# Mutations in a minibinder against a glyoxalase-family protein

The surface covered by this binder is a stretch of β-strands and adjoining loops, largely nonpolar and aromatic, with polar and basic side chains among them. It belongs to a glyoxalase/fosfomycin resistance/dioxygenase domain-containing protein from Pseudomonadota.

Target sequence: MPQLSAYLSFDGNCAEAMRFYERVLGGRLDALIRYADAPPDAAMPVLSDEDAGRIMYARLTLDEQTLLGSDATAGHPYPGNRGVALALVYPTVSDAHRVFDHLAEGGSVTMPLQKTFWAEAYGALVDRYGTRWMVSGGRMTH

The 64-residue minibinder meets this surface with its fourth strand, its helix and the loop between them.

Starting sequence: MLYKEVNYKGYKIEVYKYKDKDGNIILKFFLNGKQIDKIKLINDDILDFIISDAIFNLIKILDQ

A model of the two together, with the target as the first chain:
Amino acid sequence: MPQLSAYLSFDGNCAEAMRFYERVLGGRLDALIRYADAPPDAAMPVLSDEDAGRIMYARLTLDEQTLLGSDATAGHPYPGNRGVALALVYPTVSDAHRVFDHLAEGGSVTMPLQKTFWAEAYGALVDRYGTRWMVSGGRMTH
Amino acid sequence: MLYKEVNYKGYKIEVYKYKDKDGNIILKFFLNGKQIDKIKLINDDILDFIISDAIFNLIKILDQ
């Protein structure tokens, strides 16, 4: 079976975002490579000074799963992460509450974590970096 | 008020959307005319994902 990973795009705050996800979700941020530190590539466009400190590649490993990230460059406008949400499912309601509250700091809550007909705890938010999350906890039907 | 309607194996699933006086979004879910849940949202940013997820889970329950 293939391995699937989410790849997030940011507009200059990838490093901050990925460190935040490491603190909240756990795992290990095992790659964080700036454009300035990448080997030269003949196919790469000319980088501005602003682009040099931006992240070309970031990898957060969550046990068997991977979250990837990078920053857009000046030559490639950042459209935002739209039409996508990441789903987190926790065995316990308390873990779901803890993670939901941390992700929501500085962000925008769409649906406060609450009981639904299908989940003991379910909620949704957009975090301060523009990533959309759906968080569930307890006994689940999906 | 009626936001979405799905017919599944003879079941009628309806989702109604309201705003309360504070500007919050209220979603009411009906199965064959009977309300089965009410969910409160602060905004509509992820609304359609939430509705799709809710309907999918209801269909899973109905298939049991």
């Amino acid at each position: 079976m293939p391995q699937l990973s989410a790849y997030l795009s940011f507009d200059g705050n990838c490093a901050e975002a990925m460190r935040f996800y490491e603190r909240v979700l756990g795992g290990r941020l095992d790659a964080l490579i700036r454009y300035a530190d990448a080997p030269p590539d003949a196919a790469m466009p000319v980088l501005s000074d602003e682009d040099a400190g931006r992240i070309m590649y970031a990898r957060l490993t969550l046990d068997e799963q991977t979250l990837l990230g990078s920053d857009a460059t000046a030559g490639h406008p950042y459209p935002g992460n739209r039409g996508v949400a990441l789903a987190l499912v926790y065995p316990t309601v308390s873990d779901a509450h803890r993670v939901f509250d941390h992700l929501a700091e500085g962000g925008s809550v769409t649906m406060p974590l609450q009981k639904t007909f299908w989940a003991e705890a379910y909620g949704a938010l957009v975090d301060r970096y523009g990533t959309r999350w759906m968080v569930s906890g307890g006994r689940m039907t999906h | 008020m009626l936001y979405k309607e799905v017919n599944y194996k003879g079941y009628k699933i309806e989702v109604y959307k309201y705003k309360d006086k504070d500007g919050n979004i209220i979603l009411k879910f009906f199965l064959n005319g009977k309300q089965i849940d009410k969910i409160k949202l602060i905004n509509d940013d992820i609304l359609d994902f939430i509705i799709s997820d809710a309907i999918f889970n209801l269909i899973k329950i109905l298939d049991q």

All structures and binding outcomes here are computed predictions, with no measurements behind them. Each candidate is compared with the template, the best design up to that point.

## L41F/K60M

Taken as a pair, L41F/K60M appears binding-neutral in the prediction. On the binder's strand, Phe41 rests against target Thr110 and Met111 just as leucine does, so the larger ring finds no new partner. Helix position 60 makes no lasting contact as lysine or methionine. The template is unchanged.

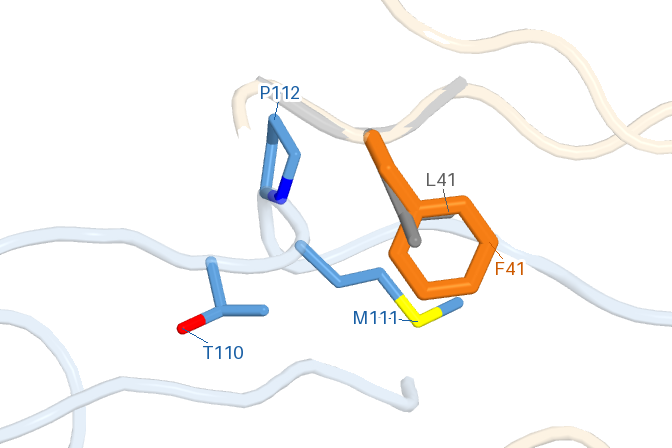
L41F beside target Thr110, Met111 and Pro112, with the old side chain gray, the new one orange and target residues blue. Dashes in these pictures mark polar contacts in a single prediction; the description keeps to bonds found in a majority of the models.

## L41E/D45P

Given L41E/D45P, the candidate is expected to bind less well than the template, and it is set aside. Binder Glu41 leaves target Thr110 and Met111 for Pro112. In the binder's loop, proline gives up Asp45's salt bridge to target Arg132 and its contact with Val126. A charge at a nonpolar site, a constrained loop or both could be responsible.

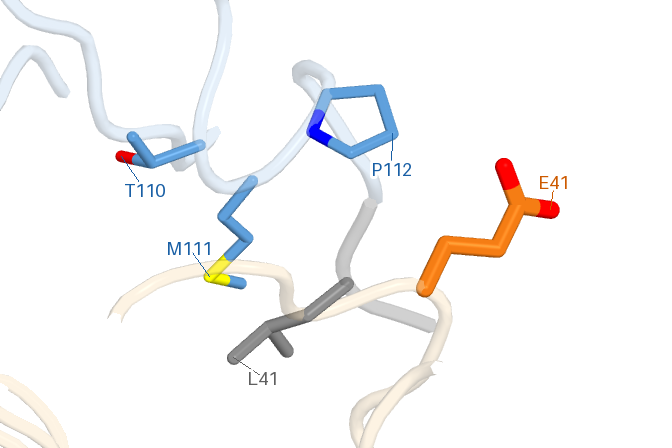
L41E with target Thr110, Met111 and Pro112.

## D45N

The D45N candidate is predicted to bind about as strongly as the template, which keeps Asp45. The neutral amide loses the salt bridge and only grazes target Ser108, Thr110, Val126 and Arg132, suggesting that this charge pair is dispensable.

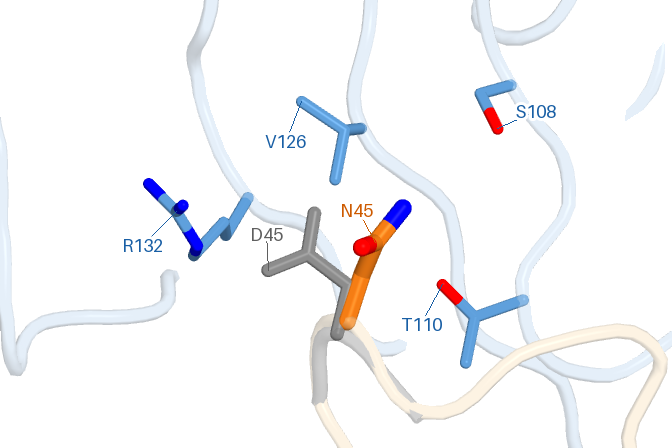
D45N with target Ser108, Thr110, Val126 and Arg132.

## F49L

On its own, F49L appears to favor binding in the model. Leu49, on the binder's helix, touches the same target residues as phenylalanine: Gly83, Val84, Ala85 and Met134. The contacts do not explain the gain, although a smaller aliphatic group may fit this patch more easily. F49L enters the template.

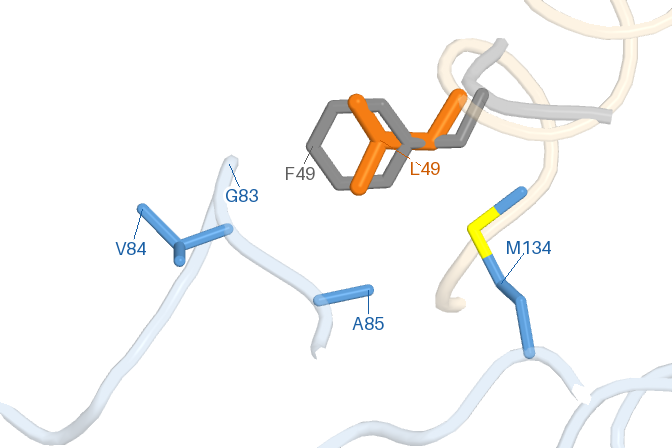
F49L with target Gly83, Val84, Ala85 and Met134.

## I46D

With I46D, the candidate is expected to equal the template in binding, and it is not adopted. Ile46 in the binder's loop lies against target Thr110, Ala124, Leu125, Val126, Arg132 and Met134. Aspartate keeps only Arg132 but forms a salt bridge with it, which may offset the lost packing.

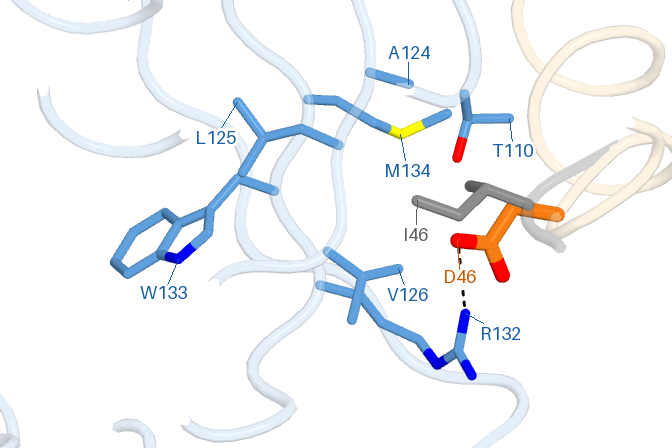
I46D with target residues including Thr110, Val126 and Arg132.

## I46V/I61V

The I46V/I61V candidate is predicted to bind less strongly, so both isoleucines stay. Binder Val46 retains target Thr110, Ala124 and Arg132 but no longer reaches Leu125, Val126 or Met134. On the binder's helix, Val61 loses target Phe117. Shortening both side chains plausibly thins the packing, though their effects cannot be separated.

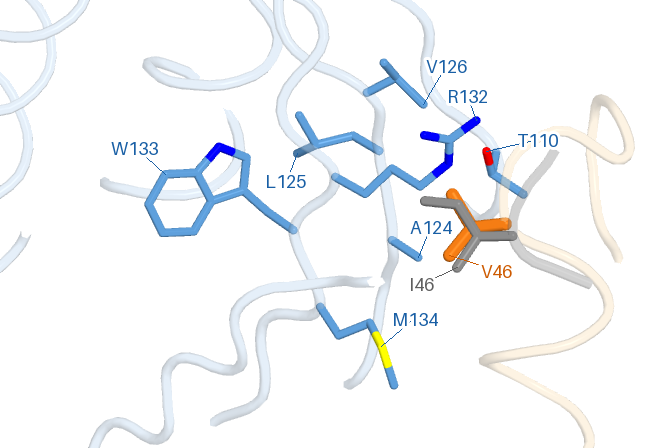
I46V with target residues including Ala124, Leu125, Val126 and Met134.

## I61F

By itself, I61F appears neutral for modelled binding. Binder position 61 exchanges target Phe117 for His142, while binder Asn57 picks up a contact with Phe117. The changes may roughly cancel, and the template retains Ile61.

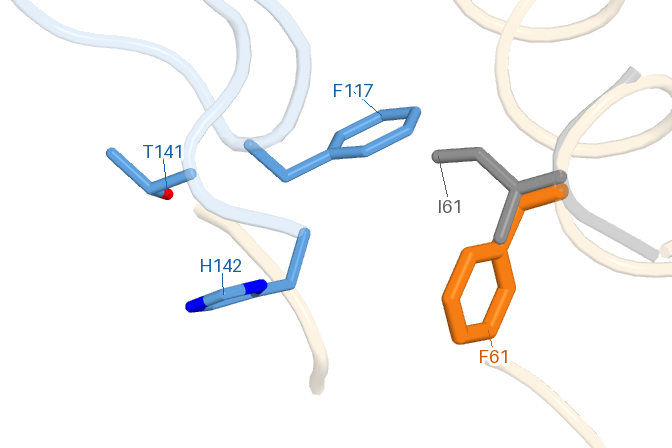
I61F with target Phe117, Thr141 and His142.

## N43H/D53L

Given N43H/D53L, binding is expected to fall short of the template's, and neither mutation is kept. Asn43 in the binder's loop hydrogen-bonds to target Ser108, Thr110 and the Val109 backbone, whereas histidine holds only Thr110, through packing and a backbone hydrogen bond. Binder Leu53 touches target Trp118 and Tyr122 but cannot reproduce aspartate's hydrogen bond to the tyrosine. Either polar loss could matter.

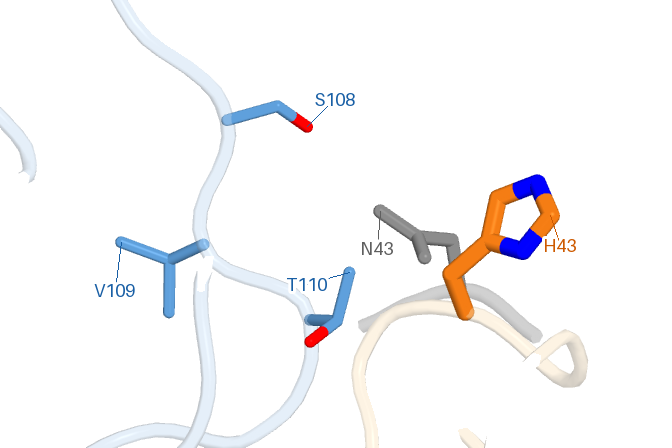
N43H with target Ser108, Val109 and Thr110.

## I46L/N57Q

The I46L/N57Q candidate is computed to bind about as well as the template, which stands. Binder Leu46 preserves isoleucine's contacts apart from target Met134. On the binder's helix, the longer Gln57 reaches target Phe117 as well as Trp118. Both mutations conserve side-chain character, which may explain why they are tolerated together.

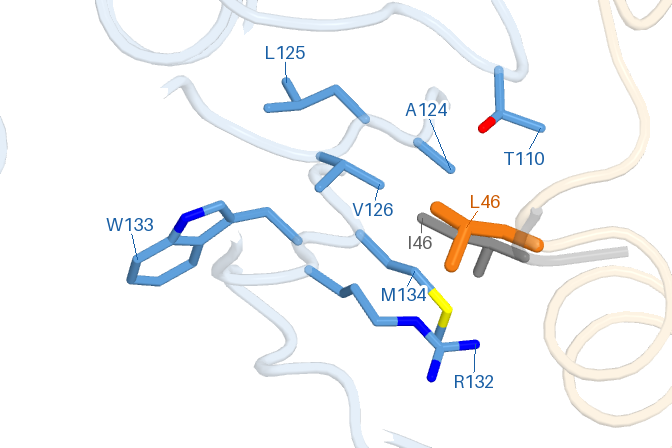
I46L with target residues including Thr110, Ala124 and Met134.

## I36V/D45L

Taken together, I36V/D45L appears to weaken predicted binding and is discarded. On the binder's strand, Val36 only brushes target Phe117, against which isoleucine packs. Binder Leu45 keeps target Val126 but forfeits the salt bridges that Asp45 makes with target Arg82 and Arg132 in this template. Since D45N is tolerated, charge loss alone is an unlikely explanation; the shorter Val36, or a nonpolar group beside the arginines, may contribute.

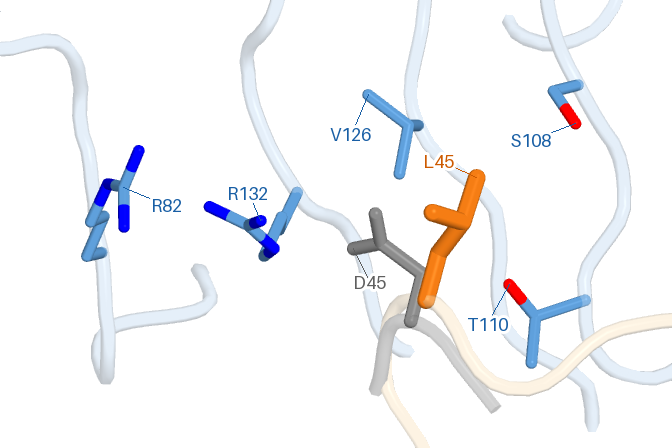
D45L with target residues including Arg82, Val126 and Arg132.

## I50H

With I50H, the candidate is expected to trail the template in binding. Ile50 on the binder's helix covers target Met111 and Ala124. Histidine keeps Met111 and hydrogen-bonds to target Tyr122, but loses Ala124, while binder Asn43 loses its bonds to target Ser108 and Val109. The polar ring seems a poor fit for this nonpolar site, and Ile50 remains.

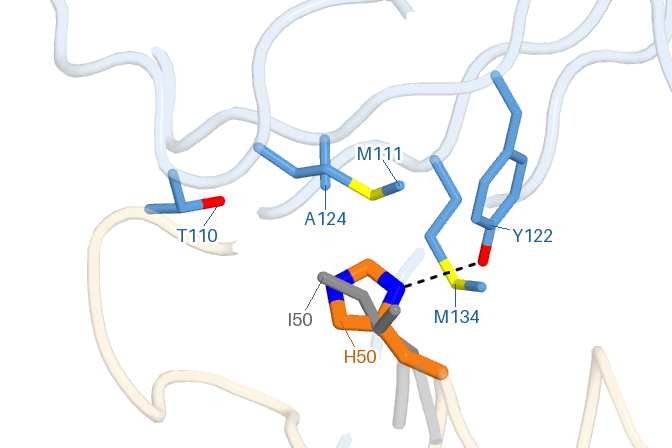
I50H with target residues including Met111, Tyr122 and Ala124.

## K40L/I42W

The K40L/I42W candidate is predicted to bind more strongly and becomes the template. Binder position 40 keeps its backbone hydrogen bond to target Gln114. Binder Trp42, like isoleucine, lies against target Val109 and Pro112 and pairs its backbone with that of Thr110. The indole may cover this patch more fully, but the unchanged partners neither explain the gain nor assign it to one mutation.

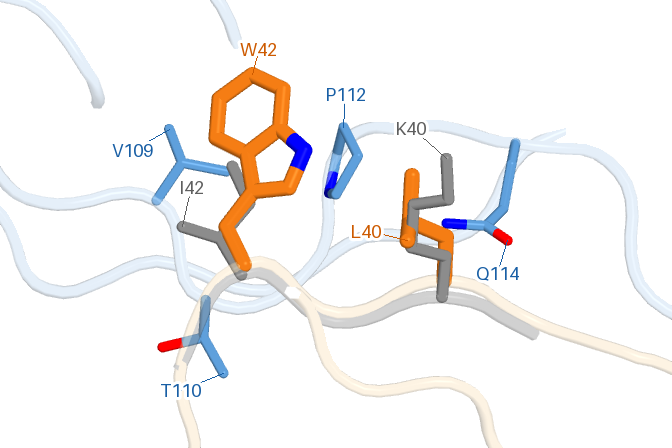
K40L/I42W with target Val109, Thr110, Pro112 and Gln114.

## I39M/K60Y

As a pair, I39M/K60Y appears to favor computed binding, and both mutations are carried forward. On the binder's strand, isoleucine touches only target Met111, whereas the longer, flexible Met39 also reaches Thr116 and Trp118. Binder Tyr60 meets target Thr141 and His142, where lysine has no stable partner. The broader interface probably accounts for the gain, with each mutation's share unknown.

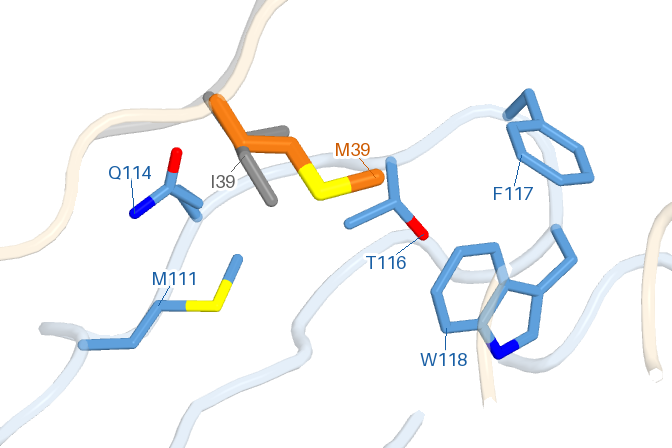
I39M with target residues including Met111, Thr116 and Trp118.

## L40Y/L49K

Given L40Y/L49K, the candidate is expected to bind more weakly than the template, and it is dropped. Binder Tyr40 preserves the backbone bond to target Gln114. Binder Lys49 keeps target Val84 and hydrogen-bonds to the Gly83 backbone, but abandons Ala85 and Met134. Placing a charge on this nonpolar patch is a plausible cause, although Tyr40 may contribute.

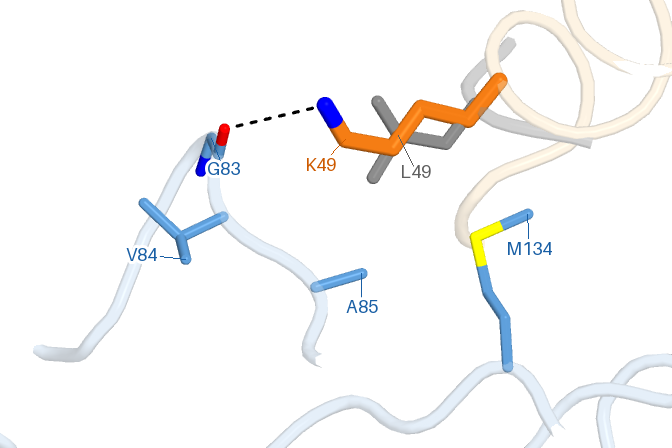
L49K with target Gly83, Val84, Ala85 and Met134.

## A54K

The A54K candidate is predicted to bind far less strongly. Ala54 on the binder's helix sits against target Trp118. Lysine adds contact with target Phe117 and a hydrogen bond to Thr116, yet binder Asp37 loses its bond to the Phe117 backbone, and binder Asp37 and Met39 both stop packing against Thr116. A long, charged side chain probably crowds this aromatic loop and disturbs the neighboring binder strand. Ala54 is retained.

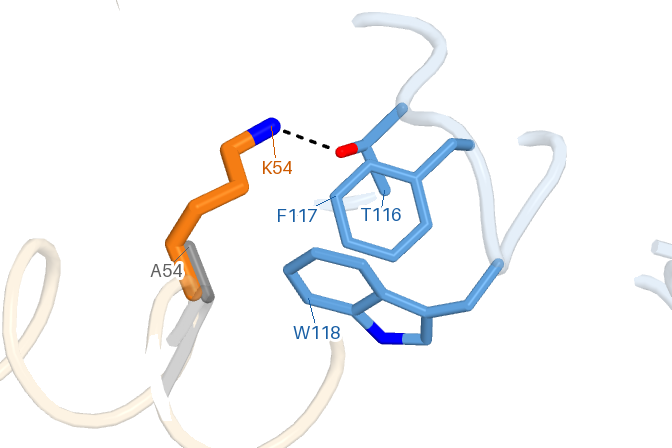
A54K with target Thr116, Phe117 and Trp118.

## D53I

Taken alone, D53I appears to disfavor binding in the prediction, leaving the template as it is. Binder Ile53 keeps target Met134 and gains Trp118, but loses both packing and the hydrogen bond with Tyr122. The earlier candidate carrying D53L also lacks that bond, suggesting that nonpolar contact does not readily replace it.

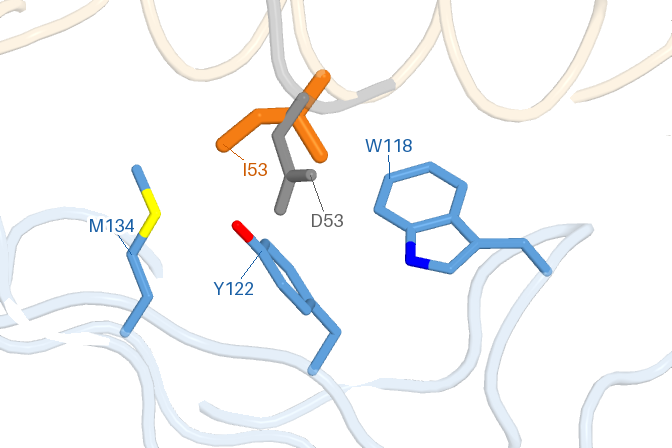
D53I with target Trp118, Tyr122 and Met134.

## The final design: I39M/K40L/I42W/F49L/K60Y

The best design overall is predicted to bind far better than the starting one, and its interface is modelled with confidence.

Final sequence: MLYKEVNYKGYKIEVYKYKDKDGNIILKFFLNGKQIDKMLLWNDDILDLIISDAIFNLIYILDQ

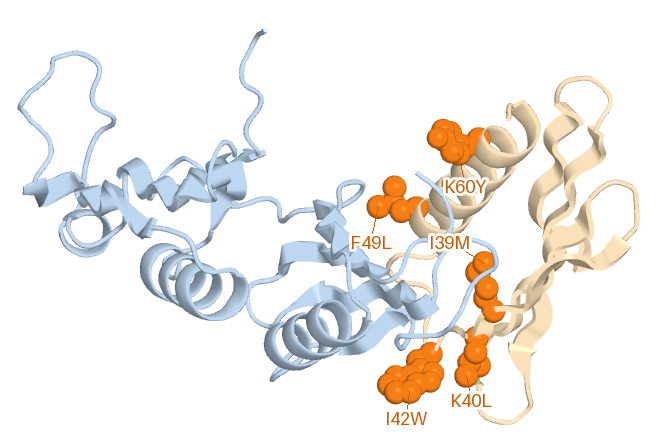
The final complex, with the target pale blue, the binder pale orange and side chains that differ from the start as orange spheres.

## What the target asks of a binder

The predictions favor nonpolar side chains sized to their sites: binder Leu49 on target Val84, Ala85 and Met134, binder Ile50 on target Met111 and Ala124, and the binder's small Ala54 against target Trp118. Binder Met39 with Tyr60, and Leu40 with Trp42, are favored as pairs.

Hydrogen bonds complement this packing. The best supported joins binder Asp53 to target Tyr122. The favored design also keeps binder Asn43 bonded to target Ser108, Val109 and Thr110, and binder Asp37 to the target's Phe117 backbone. There is more latitude at binder position 45, which accepts asparagine, at 46, which accepts aspartate or leucine, and at 61, which accepts phenylalanine.

Within the binder, the predictions argue most strongly against lysine at 54, and also against histidine at 50 and isoleucine at 53. Less certainly, because the evidence comes from paired mutations, they discourage charge at 41 or 49, histidine at 43, proline or leucine at 45, and shortening the isoleucines at 36, 46 and 61 to valine.